Student: What chemical problem does this site on the Rho-related GTP-binding protein Rho6 pose?

Tutor: A binder must cover exposed aromatic and aliphatic side chains while accommodating acidic and basic groups beside them. All structures and outcomes here are computed, so any statement about binding is a prediction rather than a measurement.

Student: The target sequence is: MKERRAPQPVVARCKLVLVGDVQCGKTAMLQVLAKDCYPETYVPTVFENYTACLETEEQRVELSLWDTSGSPYYDNVRPLCYSDSDAVLLCFDISRPETVDSALKKWRTEILDYCPSTRVLLIGCKTDLRTDLSTLMELSHQKQAPISYEQGCAIAKQLGAEIYLEGSAFTSEKSIHSIFRTASMVCLNKPSPMPPKSPVRSLSKRLLHLPSRSELISSTFKKEKAKSCSIM

The starting design, a helical minibinder of 84 residues, is: TRRERRERRQRFLLKLLRALARIFFIIANRDEFKRKYGRSEIRRLLKELYRLVKDFARIFGRRKSRQLKKVFRPVIKGFRALIR

Predicted starting complex, target first:
């Protein structure tokens, strides 16, 4: 049935592909967003499509959300998901710094190889763990700390991502809806609605620096910055 | 109709991806699969995969087919090893 309130907006459609290491939080975010869309298939759930509808101020957006397995076992098939995508959501776990290493090396490389002209958004998952005592103690034992918001912004600039967003599927359903609402706006070329700015606009030349913990991986990025966005 | 074409492509791609995931699952569990299923079932799945790959090239065109050759080659190798 049609909505009776506002003038019927044009329905826009976006395909978003989520990638990132196993258990970084990709599927949990999708489950928060699409509670009733649980697939009933005999095929393993390593690749799944969800549909969600979101409303912006101006229109309804239908999202086609492609969940992918981060396991290396599926490296040969995962890239099929990128076809006709409007954006790739590159996800990492803020409580596991090694997932940042993967984002800067494995995932960036895969995205550049298979969908170099597609927008990338960097998504920090599990932000509730920044204050989890057990997590903090484990990381401190390894001389590490959870990734901060500022560090996420810096990583996004180093990757050439359009924007950095973060949230917690465990403690903040609102943060998850905000992530996907903002991603929808990026796909439709609209400005981000979030005032806490993560400016992708400081054109990340070769001067983008990661925090000291991740400097090992920043050496894999060229200083000249992967302007490389998109040579197909 | 341009949107309809895109939606048809996405539905086909999901079908292909699910078929490939089945094949990778079979490869990962090849000893159990060989015990439970015969070569005729494996041959049938291979024939279905080749048909889907052929349709992919027809539906998505040359540029996208080139991008996906990197994906198909290792899949074919893995599947051939299973049949041996």
């Amino acid at each position: 049935m049609k909505e009776r309130r506002a003038p019927q907006p044009v329905v826009a459609r976006c395909k978003l592909v989520l990638v990132g290491d196993v258990q970084c939080g990709k599927t949990a975010m999708l489950q928060v967003l699409a509670k009733d869309c649980y697939p009933e298939t005999y095929v393993p759930t390593v690749f799944e499509n969800y549909t969600a509808c979101l409303e912006t101020e101006e229109q309804r957006v239908e999202l086609s959300l492609w969940d992918t397995s981060g396991s290396p076992y599926y490296d040969n098939v995962r890239p099929l998901c990128y076809s006709d995508s409007d954006a790739v959501l590159l996800c990492f776990d803020i409580s596991r710094p090694e997932t940042v290493d993967s984002a800067l090396k494995k995932w960036r490389t895969e995205i550049l190889d298979y969908c170099p002209s597609t927008r990338v958004l960097l998504i920090g998952c599990k932000t509730d763990l920044r204050t989890d005592l057990s997590t903090l103690m484990e990381l401190s034992h390894q001389k590490q700390a959870p990734i901060s918001y500022e560090q996420g912004c810096a990583i996004a600039k180093q990757l050439g991502a359009e924007i950095y967003l973060e949230g917690s599927a465990f403690t903040s359903e609102k943060s998850i809806h905000s992530i996907f609402r903002t991603a929808s706006m990026v796909c439709l070329n609209k400005p981000s609605p979030m005032p806490p700015k993560s400016p992708v606009r400081s054109l990340s030349k070769r001067l983008l620096h990661l925090p000291s913990r991740s400097e090992l991986i920043s050496s894999t990025f060229k200083k000249e910055k992967a302007k490389s966005c998109s040579i197909m | 109709t341009r949107r309809e074409r895109r939606e048809r492509r996405q539905r086909f791609l999901l079908k292909l991806l699910r078929a490939l995931a089945r094949i990778f699952f079979i490869i990962a569990n090849r000893d159990e699969f060989k015990r439970k299923y015969g070569r005729s079932e494996i041959r049938r799945l291979l024939k279905e995969l080749y048909r889907l790959v052929k349709d992919f090239a027809r539906i998505f065109g040359r540029r996208k087919s080139r991008q996906l050759k990197k994906v198909f080659r290792p899949v074919i190798k893995g599947f051939r090893a299973l049949i041996r």

The first candidate changes binder arginine 22 to tyrosine and phenylalanine 24 to tyrosine. Arg22 rests on target Val43, while Phe24 lies against target Tyr73 and Val77, its backbone hydrogen-bonding to Tyr73. What happens?

Tutor: The modelled interface holds about level, so the starting design stays. Tyr22 finds no lasting partner. Tyr24 keeps the old contacts and adds target Tyr74, suggesting that the extra hydroxyl is tolerated.

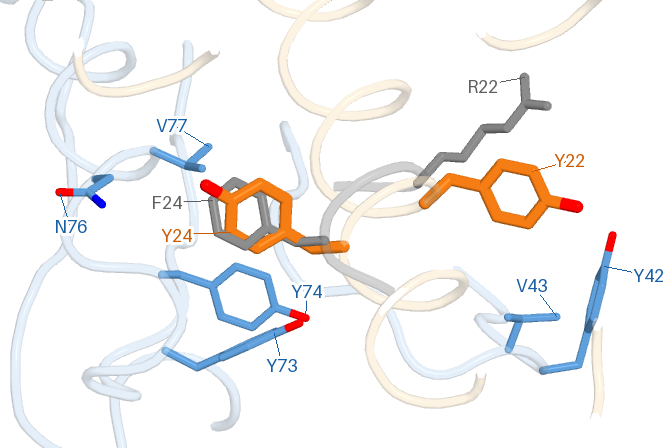
Arginine 22 to tyrosine and phenylalanine 24 to tyrosine near target Val43, Tyr73, Tyr74 and Val77, with old side chains gray, new ones orange and target residues blue. In every panel, a dashed line is a polar contact in that particular model; a bond that most other predictions lack is treated as absent in the text.

Student: What about arginine 22 to serine with alanine 28 to serine? Besides Arg22's contact with target Val43, this involves Ala28, which touches target Tyr73 and hydrogen-bonds to it through the backbone.

Tutor: The modelled interface deteriorates, and the binder has no reliable placement. Small polar serines may cover these nonpolar surfaces poorly, but there are no contacts to check that against.

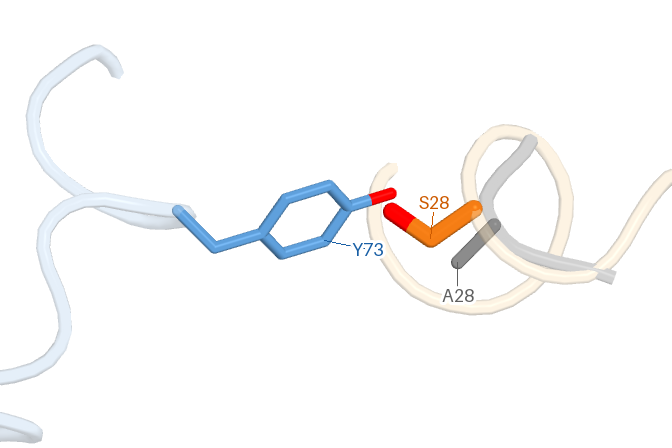
Alanine 28 to serine beside target Tyr73, laid onto the earlier pose.

Student: And leucine 17 to proline with alanine 21 to valine? Leu17 nestles among target Phe47, Trp66, Leu80 and Cys81; Ala21 grazes target Val43, Val46 and Phe47.

Tutor: Here the modelled interface deteriorates sharply, leaving no trustworthy pose. Proline lacks the backbone NH that a helix needs, so it probably distorts the first helix at the hydrophobic patch. Valine's share is unknown.

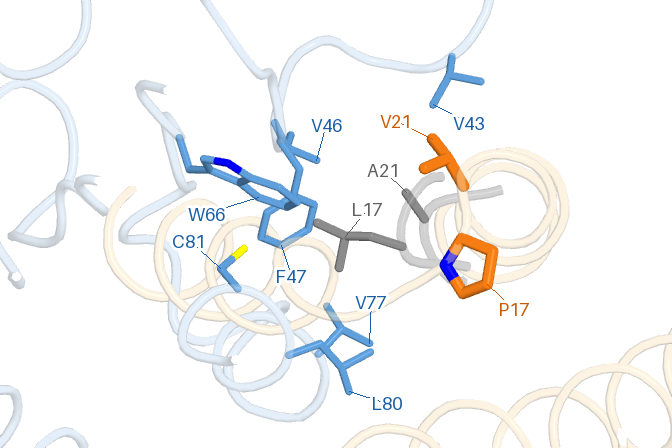
Leucine 17 to proline and alanine 21 to valine near target Val46, Phe47, Trp66 and Leu80, laid onto the earlier pose.

Student: Take arginine 6 to glutamate, leucine 14 to glutamine and arginine 22 to valine. Arg6 forms a salt bridge with target Asp86 and hydrogen-bonds to the backbone of Asp84. Leu14 covers target Asn49 and Trp66, and Arg22 meets Val43.

Tutor: The modelled interface deteriorates, and the binder's position becomes uncertain. Glutamate would face acidic target residues, and glutamine would put a polar amide against a tryptophan ring. Either could contribute.

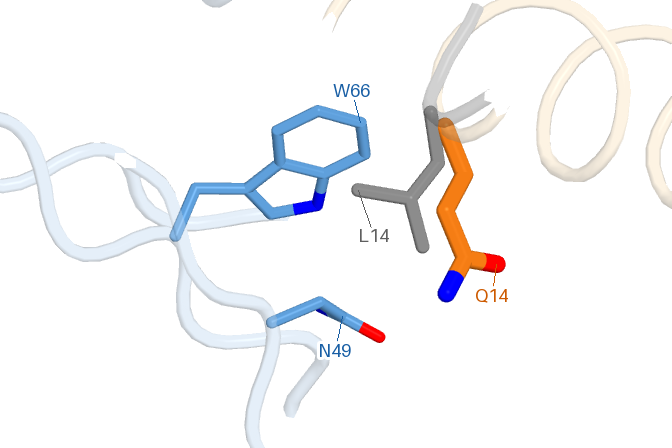
Leucine 14 to glutamine beside target Asn49 and Trp66, laid onto the earlier pose.

Student: How about arginine 6 to aspartate, leucine 20 to lysine and leucine 68 to phenylalanine? Arg6 holds target Asp84 and Asp86, Leu20 touches target Val77, and Leu68 touches target Leu80.

Tutor: The modelled interface deteriorates severely, with no dependable pose. Likely costs include acid facing acid, a charge pressed against Val77 and crowding near Leu80, though they cannot be separated.

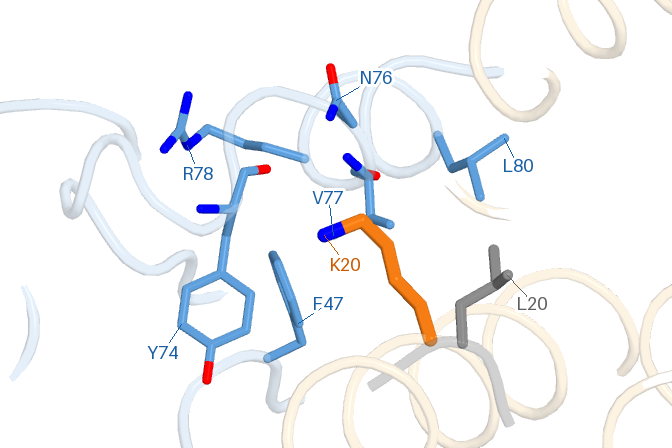
Leucine 20 to lysine near target Phe47, Val77 and Leu80, laid onto the earlier pose.

Student: Consider alanine 21 to lysine and alanine 28 to lysine. Ala21 only brushes target Val43, Val46 and Phe47, while Ala28 has its contact and backbone hydrogen bond with target Tyr73.

Tutor: The modelled interface improves, making this the best design so far. Lys21 lies along target Val46 and forms a salt bridge with Glu48. Lys28 only skims Tyr73, and binder Phe24 loses its hydrogen bond there, while binder Phe56 gains contact with target Leu80. Lysine's nonpolar stem and charged tip plausibly suit position 21, although neither edit is isolated.

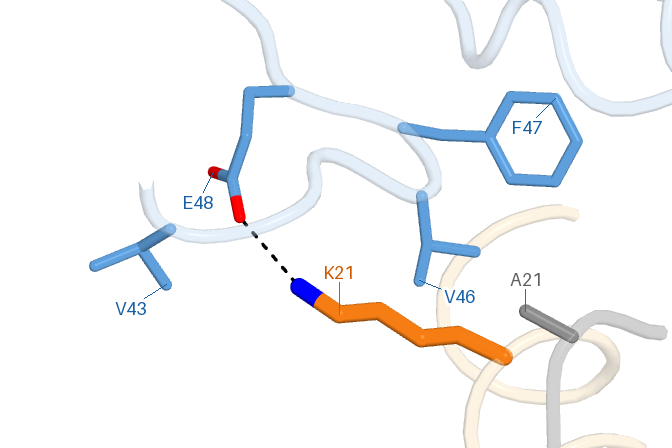
Alanine 21 to lysine beside target Val43, Val46, Phe47 and Glu48.

Student: On that design, what about arginine 6 to aspartate, arginine 9 to lysine and valine 75 to phenylalanine? Arg6 engages target Asp84 and Asp86, Arg9 pairs with Asp84, and Val75 has no regular partner.

Tutor: The modelled interface deteriorates greatly, and no convincing pose emerges. Every candidate with an acid at position 6 has lost its placement, which fits repulsion from the target's aspartates, though other edits always accompany it.

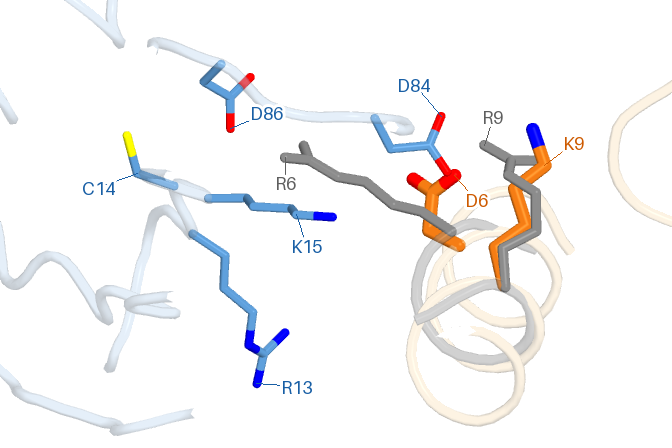
Arginine 6 to aspartate and arginine 9 to lysine near target Lys15, Asp84 and Asp86, laid onto the earlier pose.

Student: Suppose we change leucine 17 to methionine, arginine 18 to lysine and leucine 68 to serine. Leu17 now meets target Phe47, Trp66 and Cys81, Arg18 has no stable contact, and Leu68 grazes target Leu80.

Tutor: With these the modelled interface improves, and the candidate becomes the best design so far. Met17 fits against target Phe47, Trp66 and Leu80; Lys18 stays free, and Ser68 still grazes Leu80. Binder Gln10 gains hydrogen bonds to target Lys15 and the Ser83 backbone. Flexible methionine may let the helix settle better, but the credit belongs to the set.

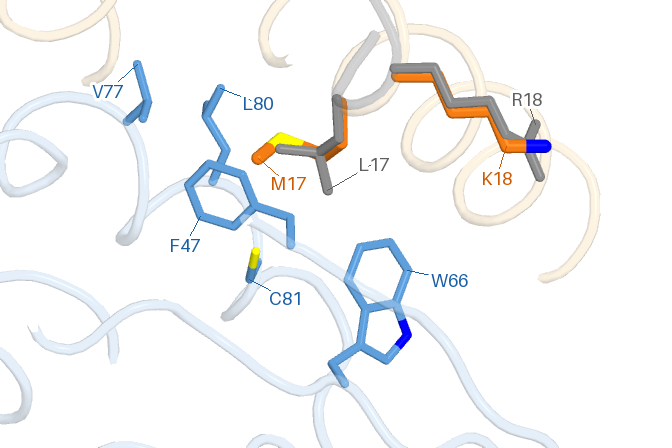
Leucine 17 to methionine and arginine 18 to lysine near target Phe47, Trp66, Leu80 and Cys81.

Student: What follows from arginine 9 to methionine, phenylalanine 24 to arginine and valine 71 to isoleucine? Arg9 pairs with target Asp84, Phe24 contacts target Tyr73, Tyr74 and Val77, and Val71 contacts target Asn76, Val77 and Leu80.

Tutor: The modelled interface deteriorates. The binder shifts, Met9 has no partner, and binder Arg6 releases target Asp84 and Asp86. Arg24 hydrogen-bonds to target Ser71 and keeps Tyr73 but leaves Tyr74 and Val77, while Ile71 loses Leu80. The lost salt bridges and nonpolar cover probably outweigh the new contacts.

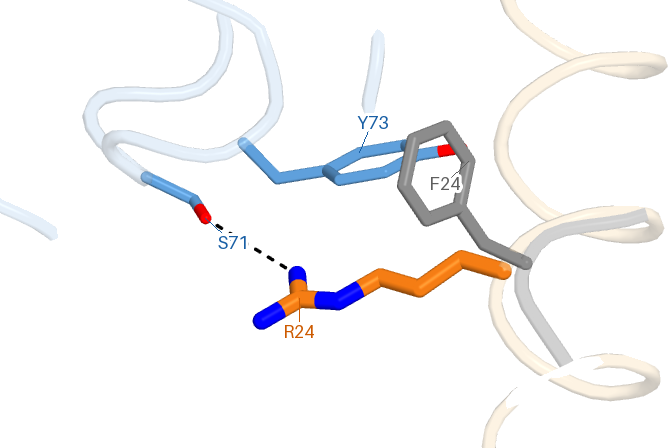
Phenylalanine 24 to arginine near target Ser71 and Tyr73, with the old binder laid onto the new pose.

Student: And threonine 1 to serine, valine 71 to isoleucine and alanine 81 to arginine? Of these, only Val71 consistently touches the target, at Asn76, Val77 and Leu80.

Tutor: The modelled interface is essentially unchanged, so the edits are not kept. Ile71 has the same partners, and Ser1 and Arg81 have none. The extra carbon seems to fit without adding much.

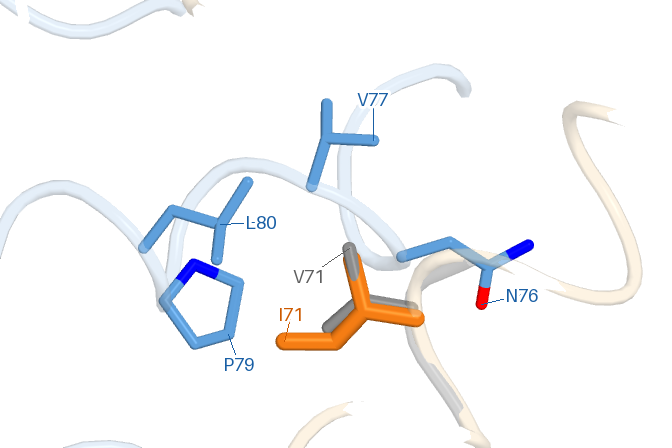
Valine 71 to isoleucine beside target Asn76, Val77, Pro79 and Leu80.

Student: What about arginine 9 to serine with phenylalanine 60 to glycine? Arg9 has its salt bridge to target Asp84, and Phe60 lightly touches target Ser83 and Asp84.

Tutor: This pair makes the modelled interface deteriorate. Neither new residue holds onto the target, binder Gln10 loses its hydrogen bond to Asp84, and binder Val71 leaves target Asn76. The missing charge pair may matter, and glycine may also loosen the third helix.

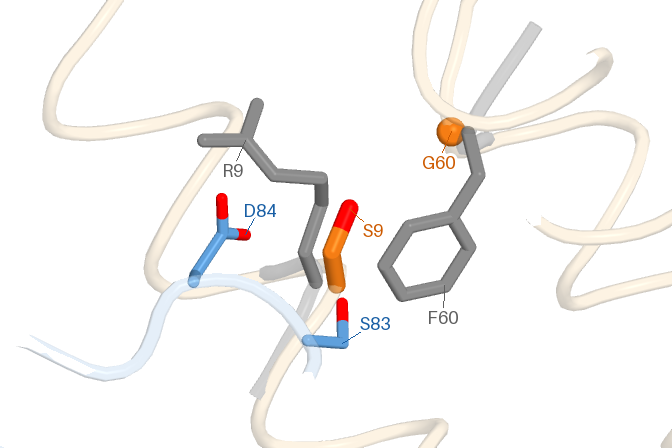
Arginine 9 to serine and phenylalanine 60 to glycine near target Ser83 and Asp84.

Student: Take arginine 3 to tyrosine, glutamate 7 to lysine and phenylalanine 24 to asparagine. Arg3 sits near the like charge of target Arg13, Glu7 pairs with that arginine, and Phe24 covers target Tyr73, Tyr74 and Val77.

Tutor: The modelled interface deteriorates by a wide margin. Tyr3 just brushes Arg13, Lys7 has no partner, and Asn24 keeps only Tyr73. Binder Gln10 also loses target Lys15 and Ser83. Any relief from removing Arg3 is apparently swamped by the reversed charge and reduced hydrophobic cover.

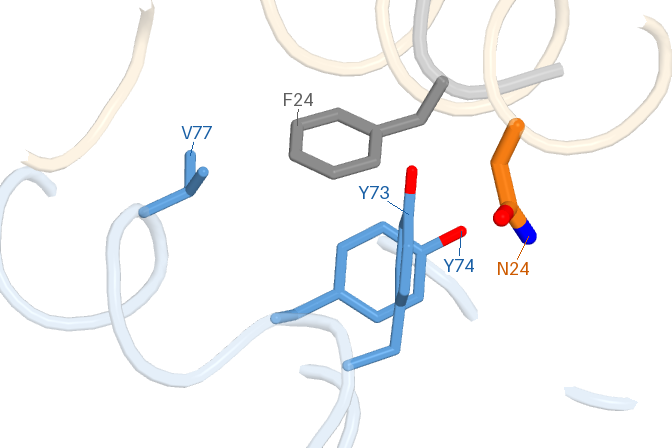
Phenylalanine 24 to asparagine beside target Tyr73, Tyr74 and Val77.

Student: How about phenylalanine 24 to leucine with valine 71 to isoleucine? Phe24 lies on target Tyr73, Tyr74 and Val77, and Val71 on target Asn76, Val77 and Leu80.

Tutor: The modelled interface improves, and both edits pass into the best design so far. Both positions keep their partners, and Leu24 regains the backbone hydrogen bond to Tyr73. Since Ile71 featured in a neutral candidate, leucine is the likelier contributor, perhaps letting the backbone approach while preserving nonpolar cover.

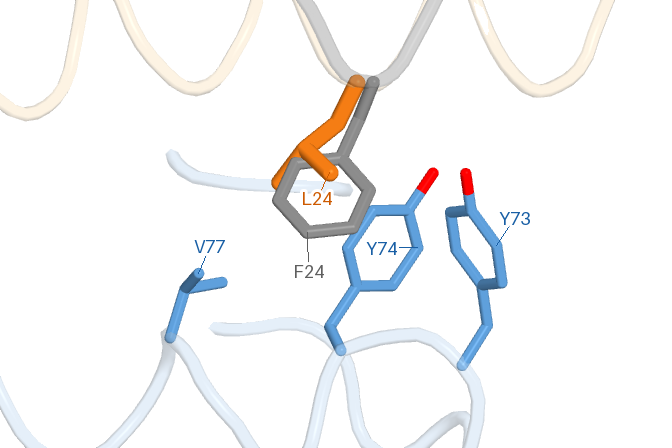
Phenylalanine 24 to leucine beside target Tyr73, Tyr74 and Val77.

Student: Consider leucine 14 to alanine, phenylalanine 25 to glutamine and valine 53 to isoleucine. Leu14 touches target Asn49 and Trp66; the others currently lack persistent target contacts.

Tutor: The modelled interface improves, so this is now the best design so far. Ala14 keeps Trp66, Gln25 grazes target Val46 and Tyr74, and Ile53 has no target partner. Binder Ile71 gains a backbone hydrogen bond to target Asn76. A smaller residue at 14 may ease the fit, but the contacts do not clearly explain the gain.

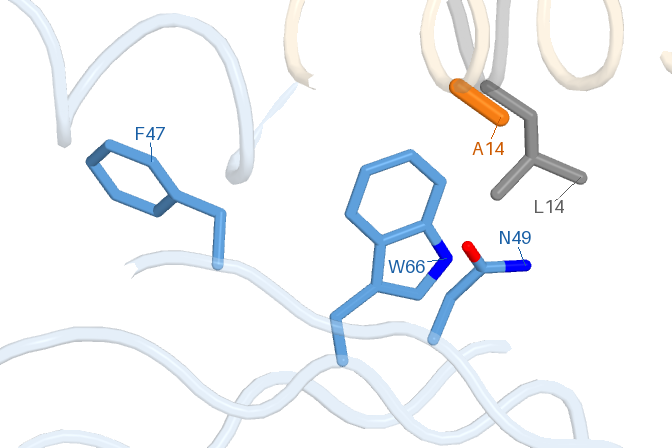
Leucine 14 to alanine near target Phe47, Asn49 and Trp66.

Student: And glutamate 7 to glutamine, lysine 21 to glycine and valine 75 to leucine? Glu7 pairs with target Arg13, Lys21 engages target Val46 and Glu48, and Val75 skims target Asn76 and Val77.

Tutor: The modelled interface deteriorates. Gln7 only brushes Arg13, Gly21 grazes Val46 and Phe47, and Leu75 skims Val77. Binder Lys18 takes over the salt bridge with Glu48, but hydrogen bonds to target Asp84 and Asn76 disappear. That substitute presumably cannot offset the losses, especially with glycine weakening the helix.

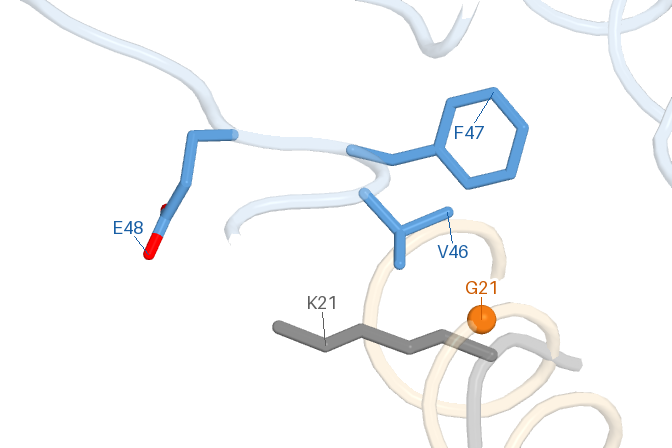
Lysine 21 to glycine beside target Val46, Phe47 and Glu48.

Student: Which design comes out best overall?

Tutor: The one that adds Ala14, Gln25 and Ile53 to the earlier Lys21, Lys28, Met17, Lys18, Ser68, Leu24 and Ile71. Its modelled interface improves greatly over the start and is predicted with confidence.

Its sequence is: TRRERRERRQRFLAKLMKALKRILQIIKNRDEFKRKYGRSEIRRLLKELYRLIKDFARIFGRRKSRQSKKIFRPVIKGFRALIR

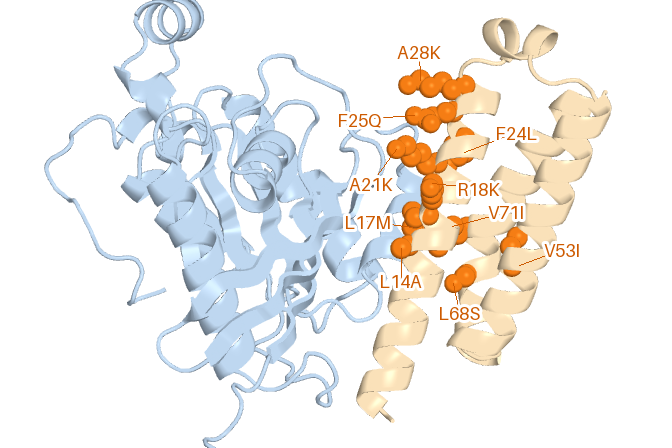
The final complex, with the target pale blue, the binder pale orange and side chains that differ from the start as orange spheres.

Student: So what does this target want from a binder?

Tutor: The predictions favor a hydrophobic centre with matched charges around it. Binder Met17 covers target Phe47, Leu80 and Cys81, while Leu13 and small Ala14 meet target Trp66. Position 24 suits a nonpolar side chain, preferably leucine, against target Tyr73, Tyr74 and Val77. Binder Phe56, Ile71 and Phe72 gather around target Leu80.

At the edges, they favor arginines at 6 and 9 for target Asp86 and Asp84, glutamate at 7 for target Arg13, and lysine at 21 for target Val46 and Glu48. Binder Gln10 supplies hydrogen bonds to target Lys15, Ser83 and Asp84.

They disfavor acids at 6, loss of the charges at 7, 9 or 21, arginine or asparagine at 24, lysine at 20, and proline or glycine within the helices. Because the edits came in groups, each of these preferences remains an inference.